How can a small protein hold on to a helical surface that is largely greasy but edged with charge? That is the problem posed by this site on a dephospho-CoA kinase/protein folding accessory domain-containing protein from Gammaproteobacteria. Here a 63-residue minibinder lays two helices against it. All structures and binding effects are model predictions, and experiments might show something different.

Target sequence: MSQIEIVDYSPVWAEEFKSIAAALKQALGDLAVAIDHIGSTSVPGLAAKDVIDIQVSVKALDDQKIVNALSESGYRYRADITRDNLIGYDEGDLNMQKMYFRAPQGQRKIHIHIREIGRVNQAYALLFRDFLRDNPVVSKAYEKIKRELALRFPNDESAYYAIKDPYMDTIFSVACMNKQVNQV

Starting binder: NDAFEDILRALAEAAKFFYERIRKAIKNSSGGSDSDGDIEKLSKITIEFIFALLKPYMKKVRK

Modelled complex:
């Protein structure tokens, strides 16, 4: 039984990520171009659900080798989850494509997103993380929103995410505008 | 500069989406406690969030 629960930031999350990333690198080898800690647990000081979100960046998403490698290590493939949902992107947009895996049975909660280098959803996760790391006032305001949503929708993940996602997309939009200004 | 105006436009569009999504989610949710009170509370913290996003850029956009 899971209820939406926002917990205080734990510095253990960064160490847990390092251990999980090493295991993923061993399983994927050269398939994994990069393995990044993403989501709210990757932002020091930000309260979050106790879930380690990880992005694995790859050259191509339709490689059965990724599924085989991770499944052999016990990661649970969610073949029904094939894309992200960002405001402004149509259902068939390749920029939203991903593969998604959950932690092996009996291990801590991990959400593993496999995304192709150079696509918008792969950049989104990094820009979102980096913006919050650099802007603690925004990070704190975002935390307040998450806590109020968890209080009001503790057993309704659909409602929780439907309201929370626009805040994330707004942070991403601001981060993108800064990057575009700085592009040479 | 144009980056500041683009940020303001994006925040205005996001504010519209926040309000509409908050209303829909509260009306459709089994978890809502006081629908009008919840809309007001979430709308207030959304405004605080928007100001938090604007604050660094207001200092950087100098006359």
């Amino acid at each position: 039984m899971s209820q939406i629960e926002i917990v205080d930031y734990s510095p253990v999350w960064a160490e847990e990520f390092k251990s999980i990333a090493a295991a993923l690198k061993q399983a994927l080898g050269d398939l994994a171009v990069a393995i990044d800690h993403i989501g709210s647990t990757s932002v020091p000081g930000l309260a979050a659900k106790d879930v380690i979100d990880i992005q694995v960046s790859v050259k191509a998403l339709d490689d059965q080798k990724i599924v085989n490698a991770l499944s052999e290590s016990g990661y649970r493939y969610r073949a029904d989850i094939t894309r992200d949902n960002l405001i402004g992107y149509d259902e068939g947009d390749l920029n939203m494509q991903k593969m998604y895996f959950r932690a092996p049975q009996g291990q801590r909660k991990i959400h593993i997103h496999i995304r192709e280098i150079g696509r918008v959803n792969q950049a989104y996760a990094l820009l979102f993380r980096d913006f919050l790391r650099d802007n603690p006032v925004v990070s704190k305001a975002y935390e307040k929103i998450k806590r109020e949503l968890a209080l009001r929708f503790p057993n309704d993940e659909s409602a929780y995410y439907a309201i929370k996602d626009p805040y994330m997309d707004t942070i991403f939009s601001v981060a993108c505008m800064n990057k575009q200004v700085n592009q040479v | 500069n144009d980056a500041f105006e683009d940020i303001l436009r994006a925040l205005a569009e996001a504010a519209k989406f926040f309000y509409e999504r908050i209303r829909k989610a509260i009306k459709n949710s089994s978890g809502g406690s006081d629908s009008d009170g919840d809309i007001e509370k979430l709308s207030k913290i959304t405004i605080e969030f928007i100001f938090a996003l604007l604050k660094p850029y207001m200092k950087k956009v100098r006359k």

Every substitution is in the binder, and all residues numbered above 63 belong to the target. Each round is compared with the reference, the best design so far, which at first is the starting binder.

## Round 1: position 7

What happens on changing isoleucine 7 to leucine?

The substitution is predicted to be neutral, so the reference stays. Ile7 rests against the target's Met177, while Leu7 finds no lasting partner. That contact seems to contribute little on its own.

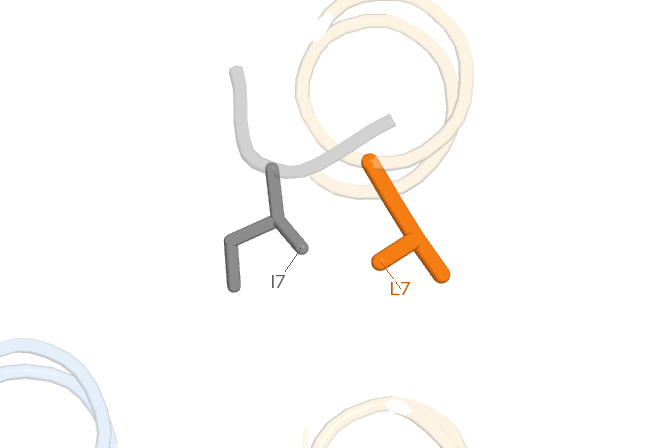
Isoleucine 7 to leucine, with the old binder overlaid on the new pose, the old side chain gray and the new orange; target residues, blue in close-ups, are too distant to appear. Only one of the repeated predictions is pictured each time, with dashes for its possible hydrogen bonds; the text goes by what most predictions agree on, which may be fewer bonds.

## Round 2: position 14

How does alanine 14 to tryptophan fare?

Predicted binding is essentially unchanged, and alanine is kept. Ala14 only grazes the target's Thr170, whereas the tryptophan lies against Thr170 and Val174. The binder's Phe49 loses Thr170, however, so the large ring may simply trade one contact for another.

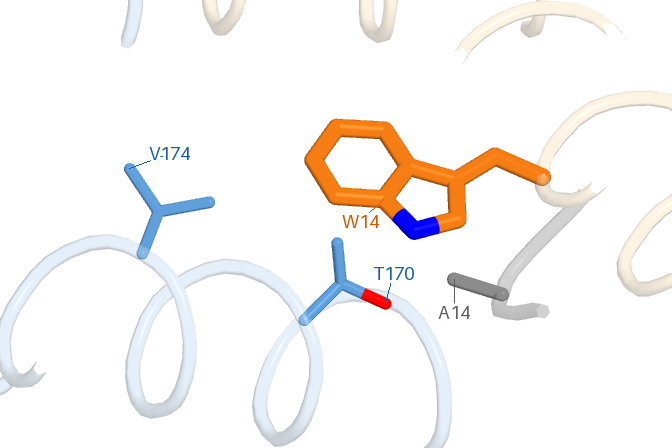
Alanine 14 to tryptophan, with the target's Thr170 and Val174.

## Round 3: position 29

What does serine 29 to methionine do?

It is computed to make no real difference and is not retained. Both side chains touch the target's Phe153, but only serine hydrogen-bonds to Asp156. Either that exposed bond is worth little, or methionine's greasier chain makes up for it.

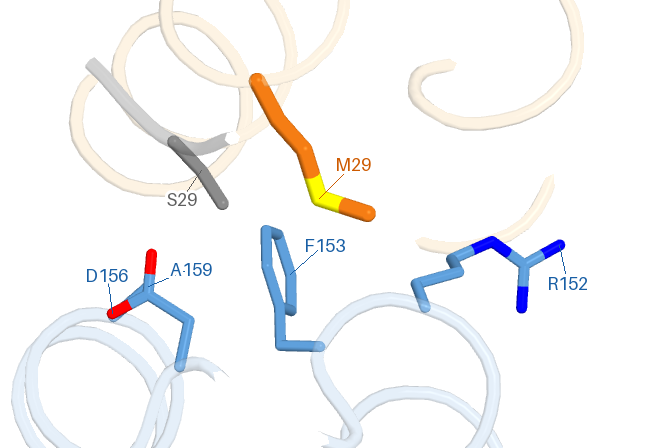
Serine 29 to methionine, with the target's Arg152, Phe153, Asp156 and Ala159.

## Round 4: position 53

What follows from leucine 53 to tyrosine?

This is predicted to be strongly deleterious, and leucine stays. Leu53, on the second helix, nestles among the target's Phe131, Val138 and Val174. The tyrosine variant cannot be placed reliably on the target. A longer, rigid ring with a hydroxyl probably fits this nonpolar hollow poorly.

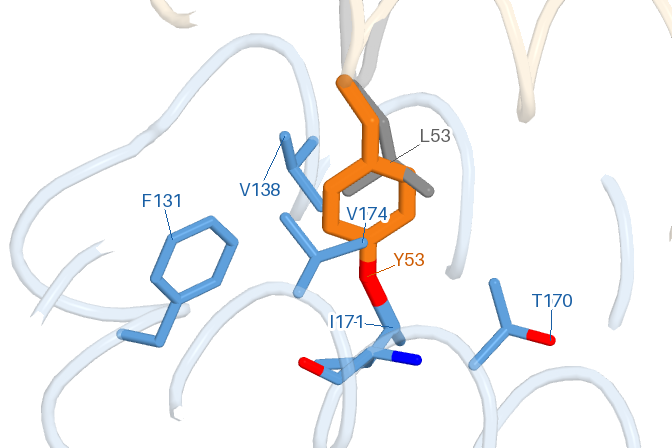
Leucine 53 to tyrosine, with the target's Phe131, Val138, Thr170, Ile171 and Val174.

## Round 5: positions 10 and 29

What comes of pairing alanine 10 to phenylalanine with serine 29 to lysine?

The pair is predicted to boost binding and becomes the reference. Where Ala10 made no lasting contact, Phe10 covers the target's Thr170, Ser173, Val174 and Met177. Lys29 gives up the Asp156 hydrogen bond but lies along Arg152 and Phe153, and the binder's Ile26 now reaches Phe153 too. Burying more nonpolar surface is a plausible explanation, though the credit cannot be divided between the substitutions.

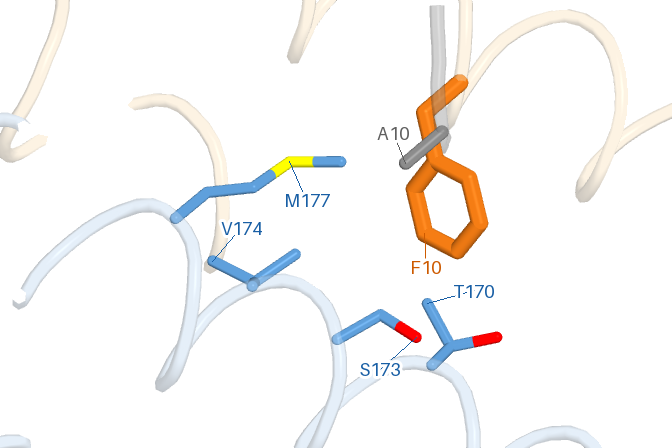
Alanine 10 to phenylalanine, with the target's Thr170, Ser173, Val174 and Met177.

## Round 6: positions 17, 22 and 29

How do phenylalanine 17 to arginine, isoleucine 22 to threonine and lysine 29 to methionine work together?

The combination is computed to be unfavorable and is dropped. Arg17 loses the ring's contact with the target's Pro166. Thr22 still brushes Ile163 but no longer Tyr167, and Met29 keeps Phe153 while releasing Arg152. Each substitution sheds some contact, so any of them could contribute.

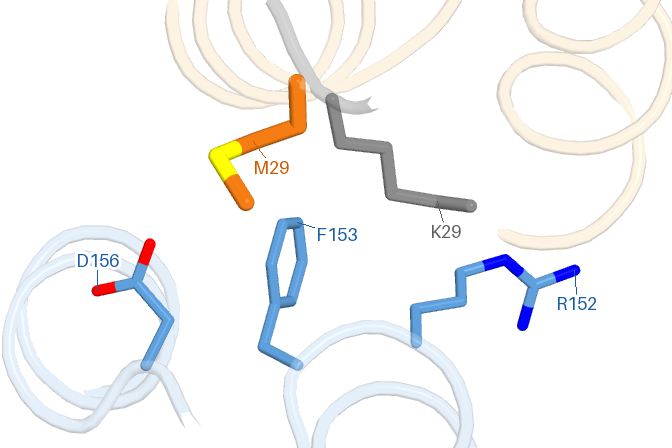
Lysine 29 to methionine, with the target's Arg152, Phe153 and Asp156.

## Round 7: position 56

What is the effect of proline 56 to serine?

Serine is predicted to be beneficial and joins the reference. Pro56 only skims the target's Asn135, while Ser56 also lightly touches Phe131, Val138, Val174 and Asn178. Elsewhere, the binder's Ile7 gains Val174, Arg21 gains Ile163 and Leu53 gains Ile171, although Ala3 leaves Val181 and Tyr57 loses its hydrogen bond to Asn178. Proline interrupts a helix's backbone hydrogen bonding, so removing it may let the binder settle more closely.

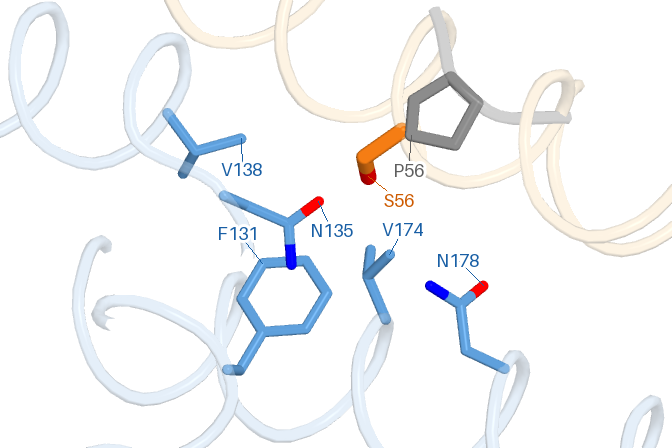
Proline 56 to serine, with the target's Phe131, Asn135, Val138, Val174 and Asn178.

## Round 8: position 59

What about lysine 59 to arginine?

The predicted effect is neutral, leaving the reference as it is. Lys59 has no regular partner, and arginine adds a hydrogen bond to the target's Asn135. At the interface's edge, such a bond probably gains little over bonding to water.

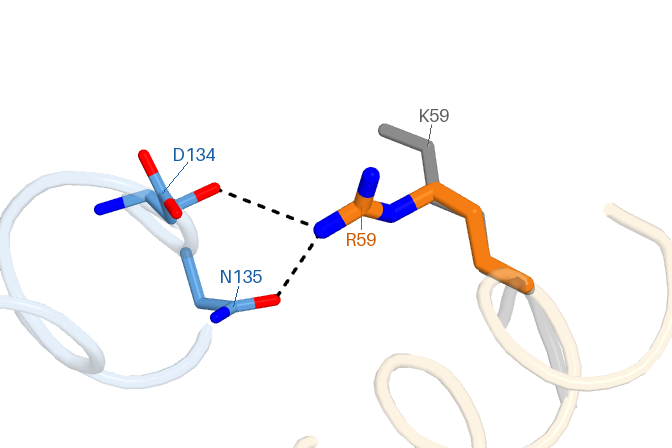
Lysine 59 to arginine, with the target's Asp134 and Asn135.

## Round 9: position 11

How does the design respond to leucine 11 to serine?

The substitution is predicted to diminish binding, so leucine remains. Leu11 makes only glancing contact with the target's Thr170 and Val174, and serine loses it. The binder's Ile7 also leaves Val174 and Met177, and Arg21 leaves Ile163. These wider losses suggest that leucine helps position the first helix.

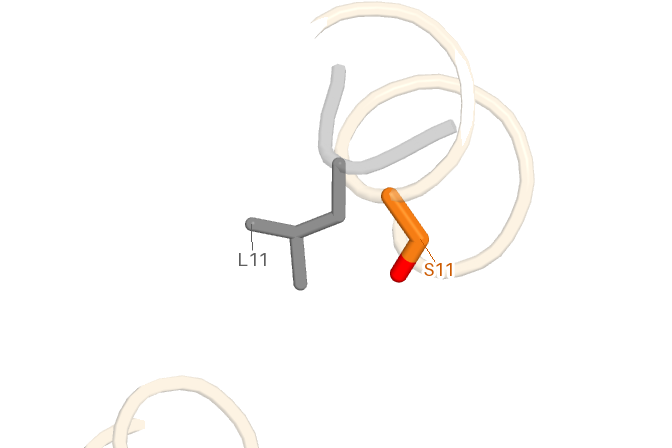
Leucine 11 to serine, with the old binder overlaid on the new pose and no target residue near enough to show.

## Round 10: positions 17 and 55

What results from phenylalanine 17 to histidine together with lysine 55 to glutamine?

Together they are predicted to be deleterious, and neither is kept. His17 fails to hold the target's Pro166, while Gln55 adds only a faint touch on Val137. The binder's Phe10 also loses Val174, and Arg21 loses Ile163. As in round 6, a polar replacement for Phe17 accompanies a setback. This hints that Pro166 prefers a nonpolar ring, though neither round isolates the position.

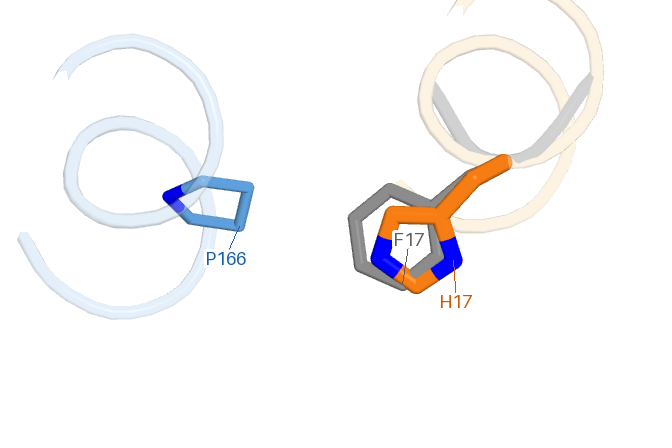
Phenylalanine 17 to histidine, with the target's Pro166.

## Round 11: position 1

Where does asparagine 1 to glutamine lead?

Computed binding stays about level, and the reference stands. Neither amide engages the target from this loop at the chain's tip, so the extra methylene has little to act on.

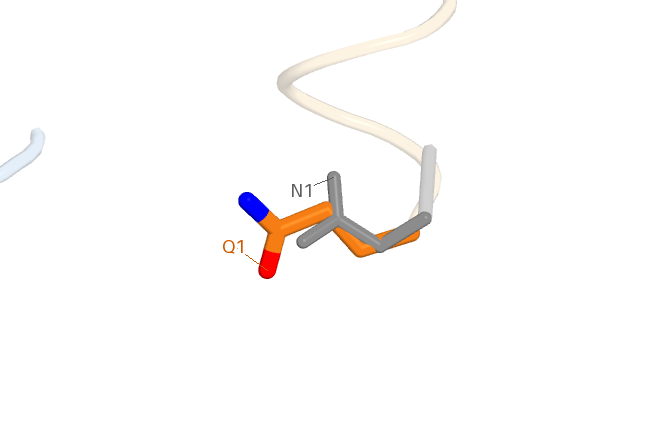
Asparagine 1 to glutamine, with no target residue close enough to be drawn.

## Round 12: position 41

What happens with lysine 41 to glycine?

Glycine is computed to be highly unfavorable and is discarded. Lys41 lies against the target's oppositely charged Glu148, whereas Gly41 merely grazes Arg152. The binder's first helix rearranges its contacts too: Arg21 leaves Ile163 and Ile26 leaves Phe153. New contacts, including Phe17 with the target's Ile87, do not compensate. Besides removing a useful side chain, glycine may loosen the second helix.

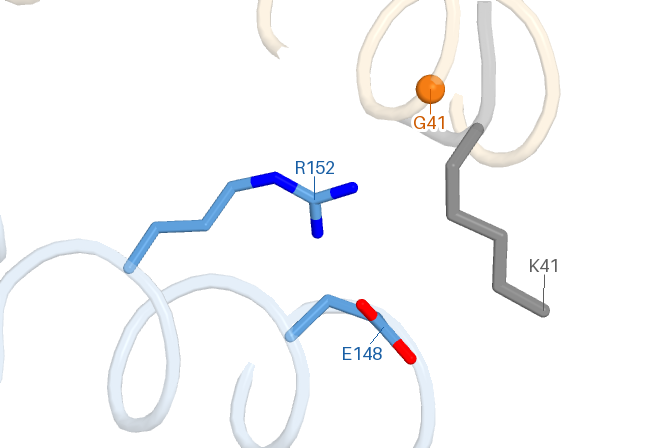
Lysine 41 to glycine, with the target's Glu148 and Arg152.

## Round 13: positions 50, 59 and 60

How do isoleucine 50 to leucine, lysine 59 to arginine and lysine 60 to alanine fare as a set?

The set is predicted to be beneficial and forms the new reference. Leu50 and Arg59 gain light contacts with the target's Thr170 and Asn135, respectively, and Ala60 touches Asn178 as lysine did. The binder's Leu53 now meets Thr170, and Ser56 sits more firmly against Phe131. Arg59 alone was neutral in round 8, so the gain may involve the other substitutions, perhaps through closer seating of the helix.

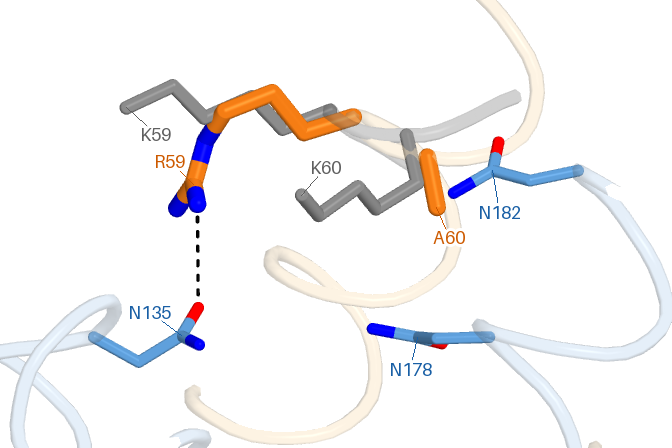
Lysine 60 to alanine and lysine 59 to arginine, with the target's Asn135, Asn178 and Asn182.

## Round 14: positions 25, 35 and 38

What do alanine 25 to glutamate, serine 35 to alanine and aspartate 38 to asparagine do jointly?

They are predicted to be neutral overall and are not carried forward. Glu25 adds the target's Ala159 to its neighbors Phe153 and Ile163, while position 35 stays clear of the target. Asn38 replaces a salt bridge to Arg152 with a hydrogen bond. The binder's Arg21 gains Ala162 and Ile7 loses Met177, so small gains and losses may cancel.

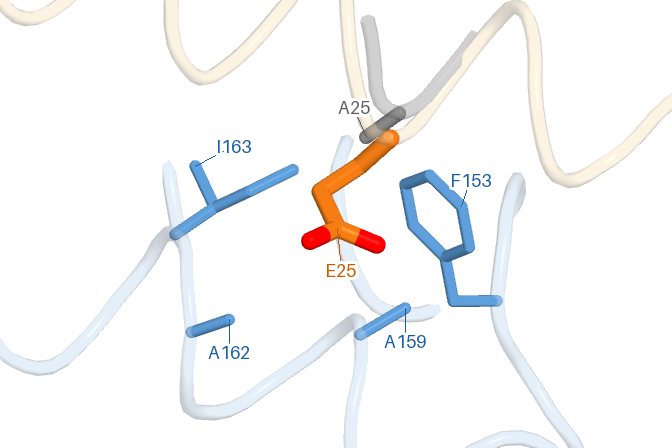
Alanine 25 to glutamate, with the target's Phe153, Ala159, Ala162 and Ile163.

## Round 15: positions 38, 42 and 49

What follows when aspartate 38 to glutamine, leucine 42 to methionine and phenylalanine 49 to tryptophan are combined?

Binding is predicted to diminish sharply, and the reference holds. Gln38 still touches the target's Arg152 but forms no salt bridge. Met42 and Trp49 keep their predecessors' neighbors, yet the binder's Leu53 loses Thr170 and Ile171, and Ile26 loses Phe153. The bulkier ring may crowd the central packing, although its effect cannot be separated from the others.

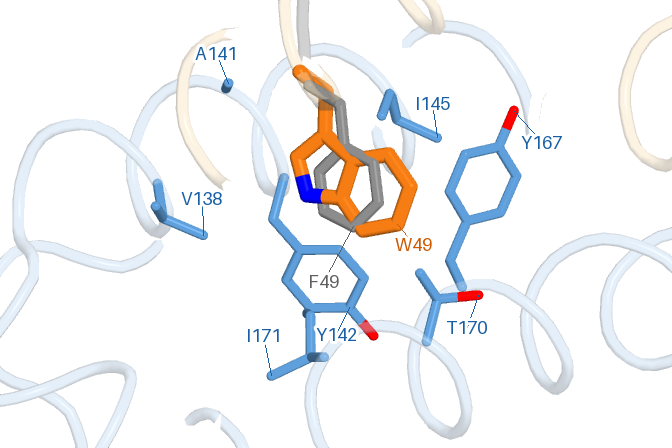
Phenylalanine 49 to tryptophan, with target residues including Ala141, Tyr142, Ile145, Tyr167, Thr170 and Ile171.

## Round 16: position 42

What is the result of leucine 42 to glutamate?

The substitution is predicted to be severely deleterious, so Leu42 stays. Leucine fits against the target's Glu148, Leu149 and Arg152, while the glutamate variant has no dependable bound arrangement. Although Arg152 might seem to invite an acid, the carboxylate would probably be partly buried beside Leu149 and repelled by Glu148.

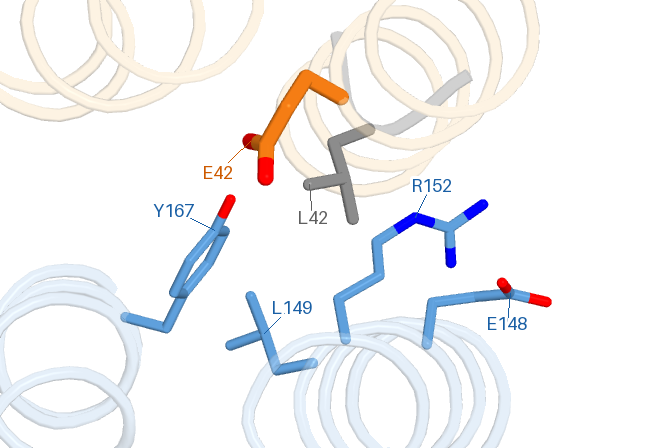
Leucine 42 to glutamate, with the variant overlaid on the earlier design's pose beside the target's Glu148, Leu149, Arg152 and Tyr167.

## Round 17: positions 10, 49 and 57

What comes of phenylalanine 10 to alanine, phenylalanine 49 to tryptophan and tyrosine 57 to methionine?

This combination is computed to be very unfavorable and is set aside. Ala10 abandons the target's patch from Thr170 to Met177, Trp49 loses Tyr142 and Ile145, and Met57 exchanges Met177 and Val181 for Val174. Both designs carrying Trp49 fare much worse, but the loss of the binder's Phe10 ring could also matter here.

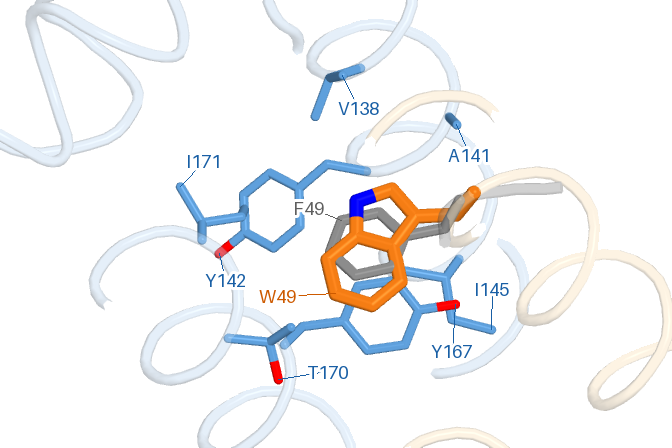
Phenylalanine 49 to tryptophan, with target residues including Ala141, Tyr142, Ile145, Tyr167, Thr170 and Ile171.

## What the target asks of a binder

The best design is the reference from round 13, predicted to bind far better than the start, with a confidently modelled interface. It carries the new residues Phe10, Lys29, Leu50, Ser56, Arg59 and Ala60.

Final binder: NDAFEDILRFLAEAAKFFYERIRKAIKNKSGGSDSDGDIEKLSKITIEFLFALLKSYMRAVRK

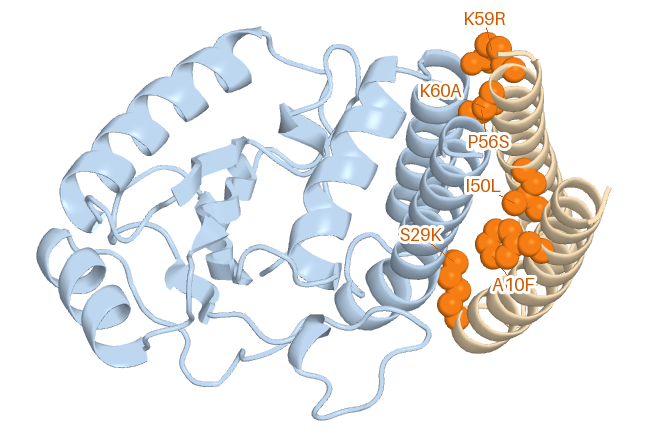
The final complex, with the target pale blue, the binder pale orange and side chains that differ from the start as orange spheres.

The predictions favor a closely fitted nonpolar center. On the binder's second helix, that means Leu42 against the target's Leu149, Phe49 among Ile145, Tyr167 and Ile171, and Leu53 beside Phe131, Val138 and Val174. On the first helix, the favored design sets Phe10 over Val174 and Met177 and Phe17 and Phe18 against Pro166, with Leu11 in apparent support.

Around the rim, it keeps Lys41 beside the target's Glu148 and has Asp38 and Glu48 forming salt bridges with Arg152 and Lys144. The small, polar Ser56 is favored over proline and, in the final model, hydrogen-bonds to Asn135 and Asn178.

The predictions argue against an acid at binder position 42, tyrosine at 53, glycine at 41 and serine at 11. Tryptophan at 49 and polar residues at 17 also look risky, though they were tried only in combinations. An added contact alone, as at 14 or 59, need not improve predicted binding.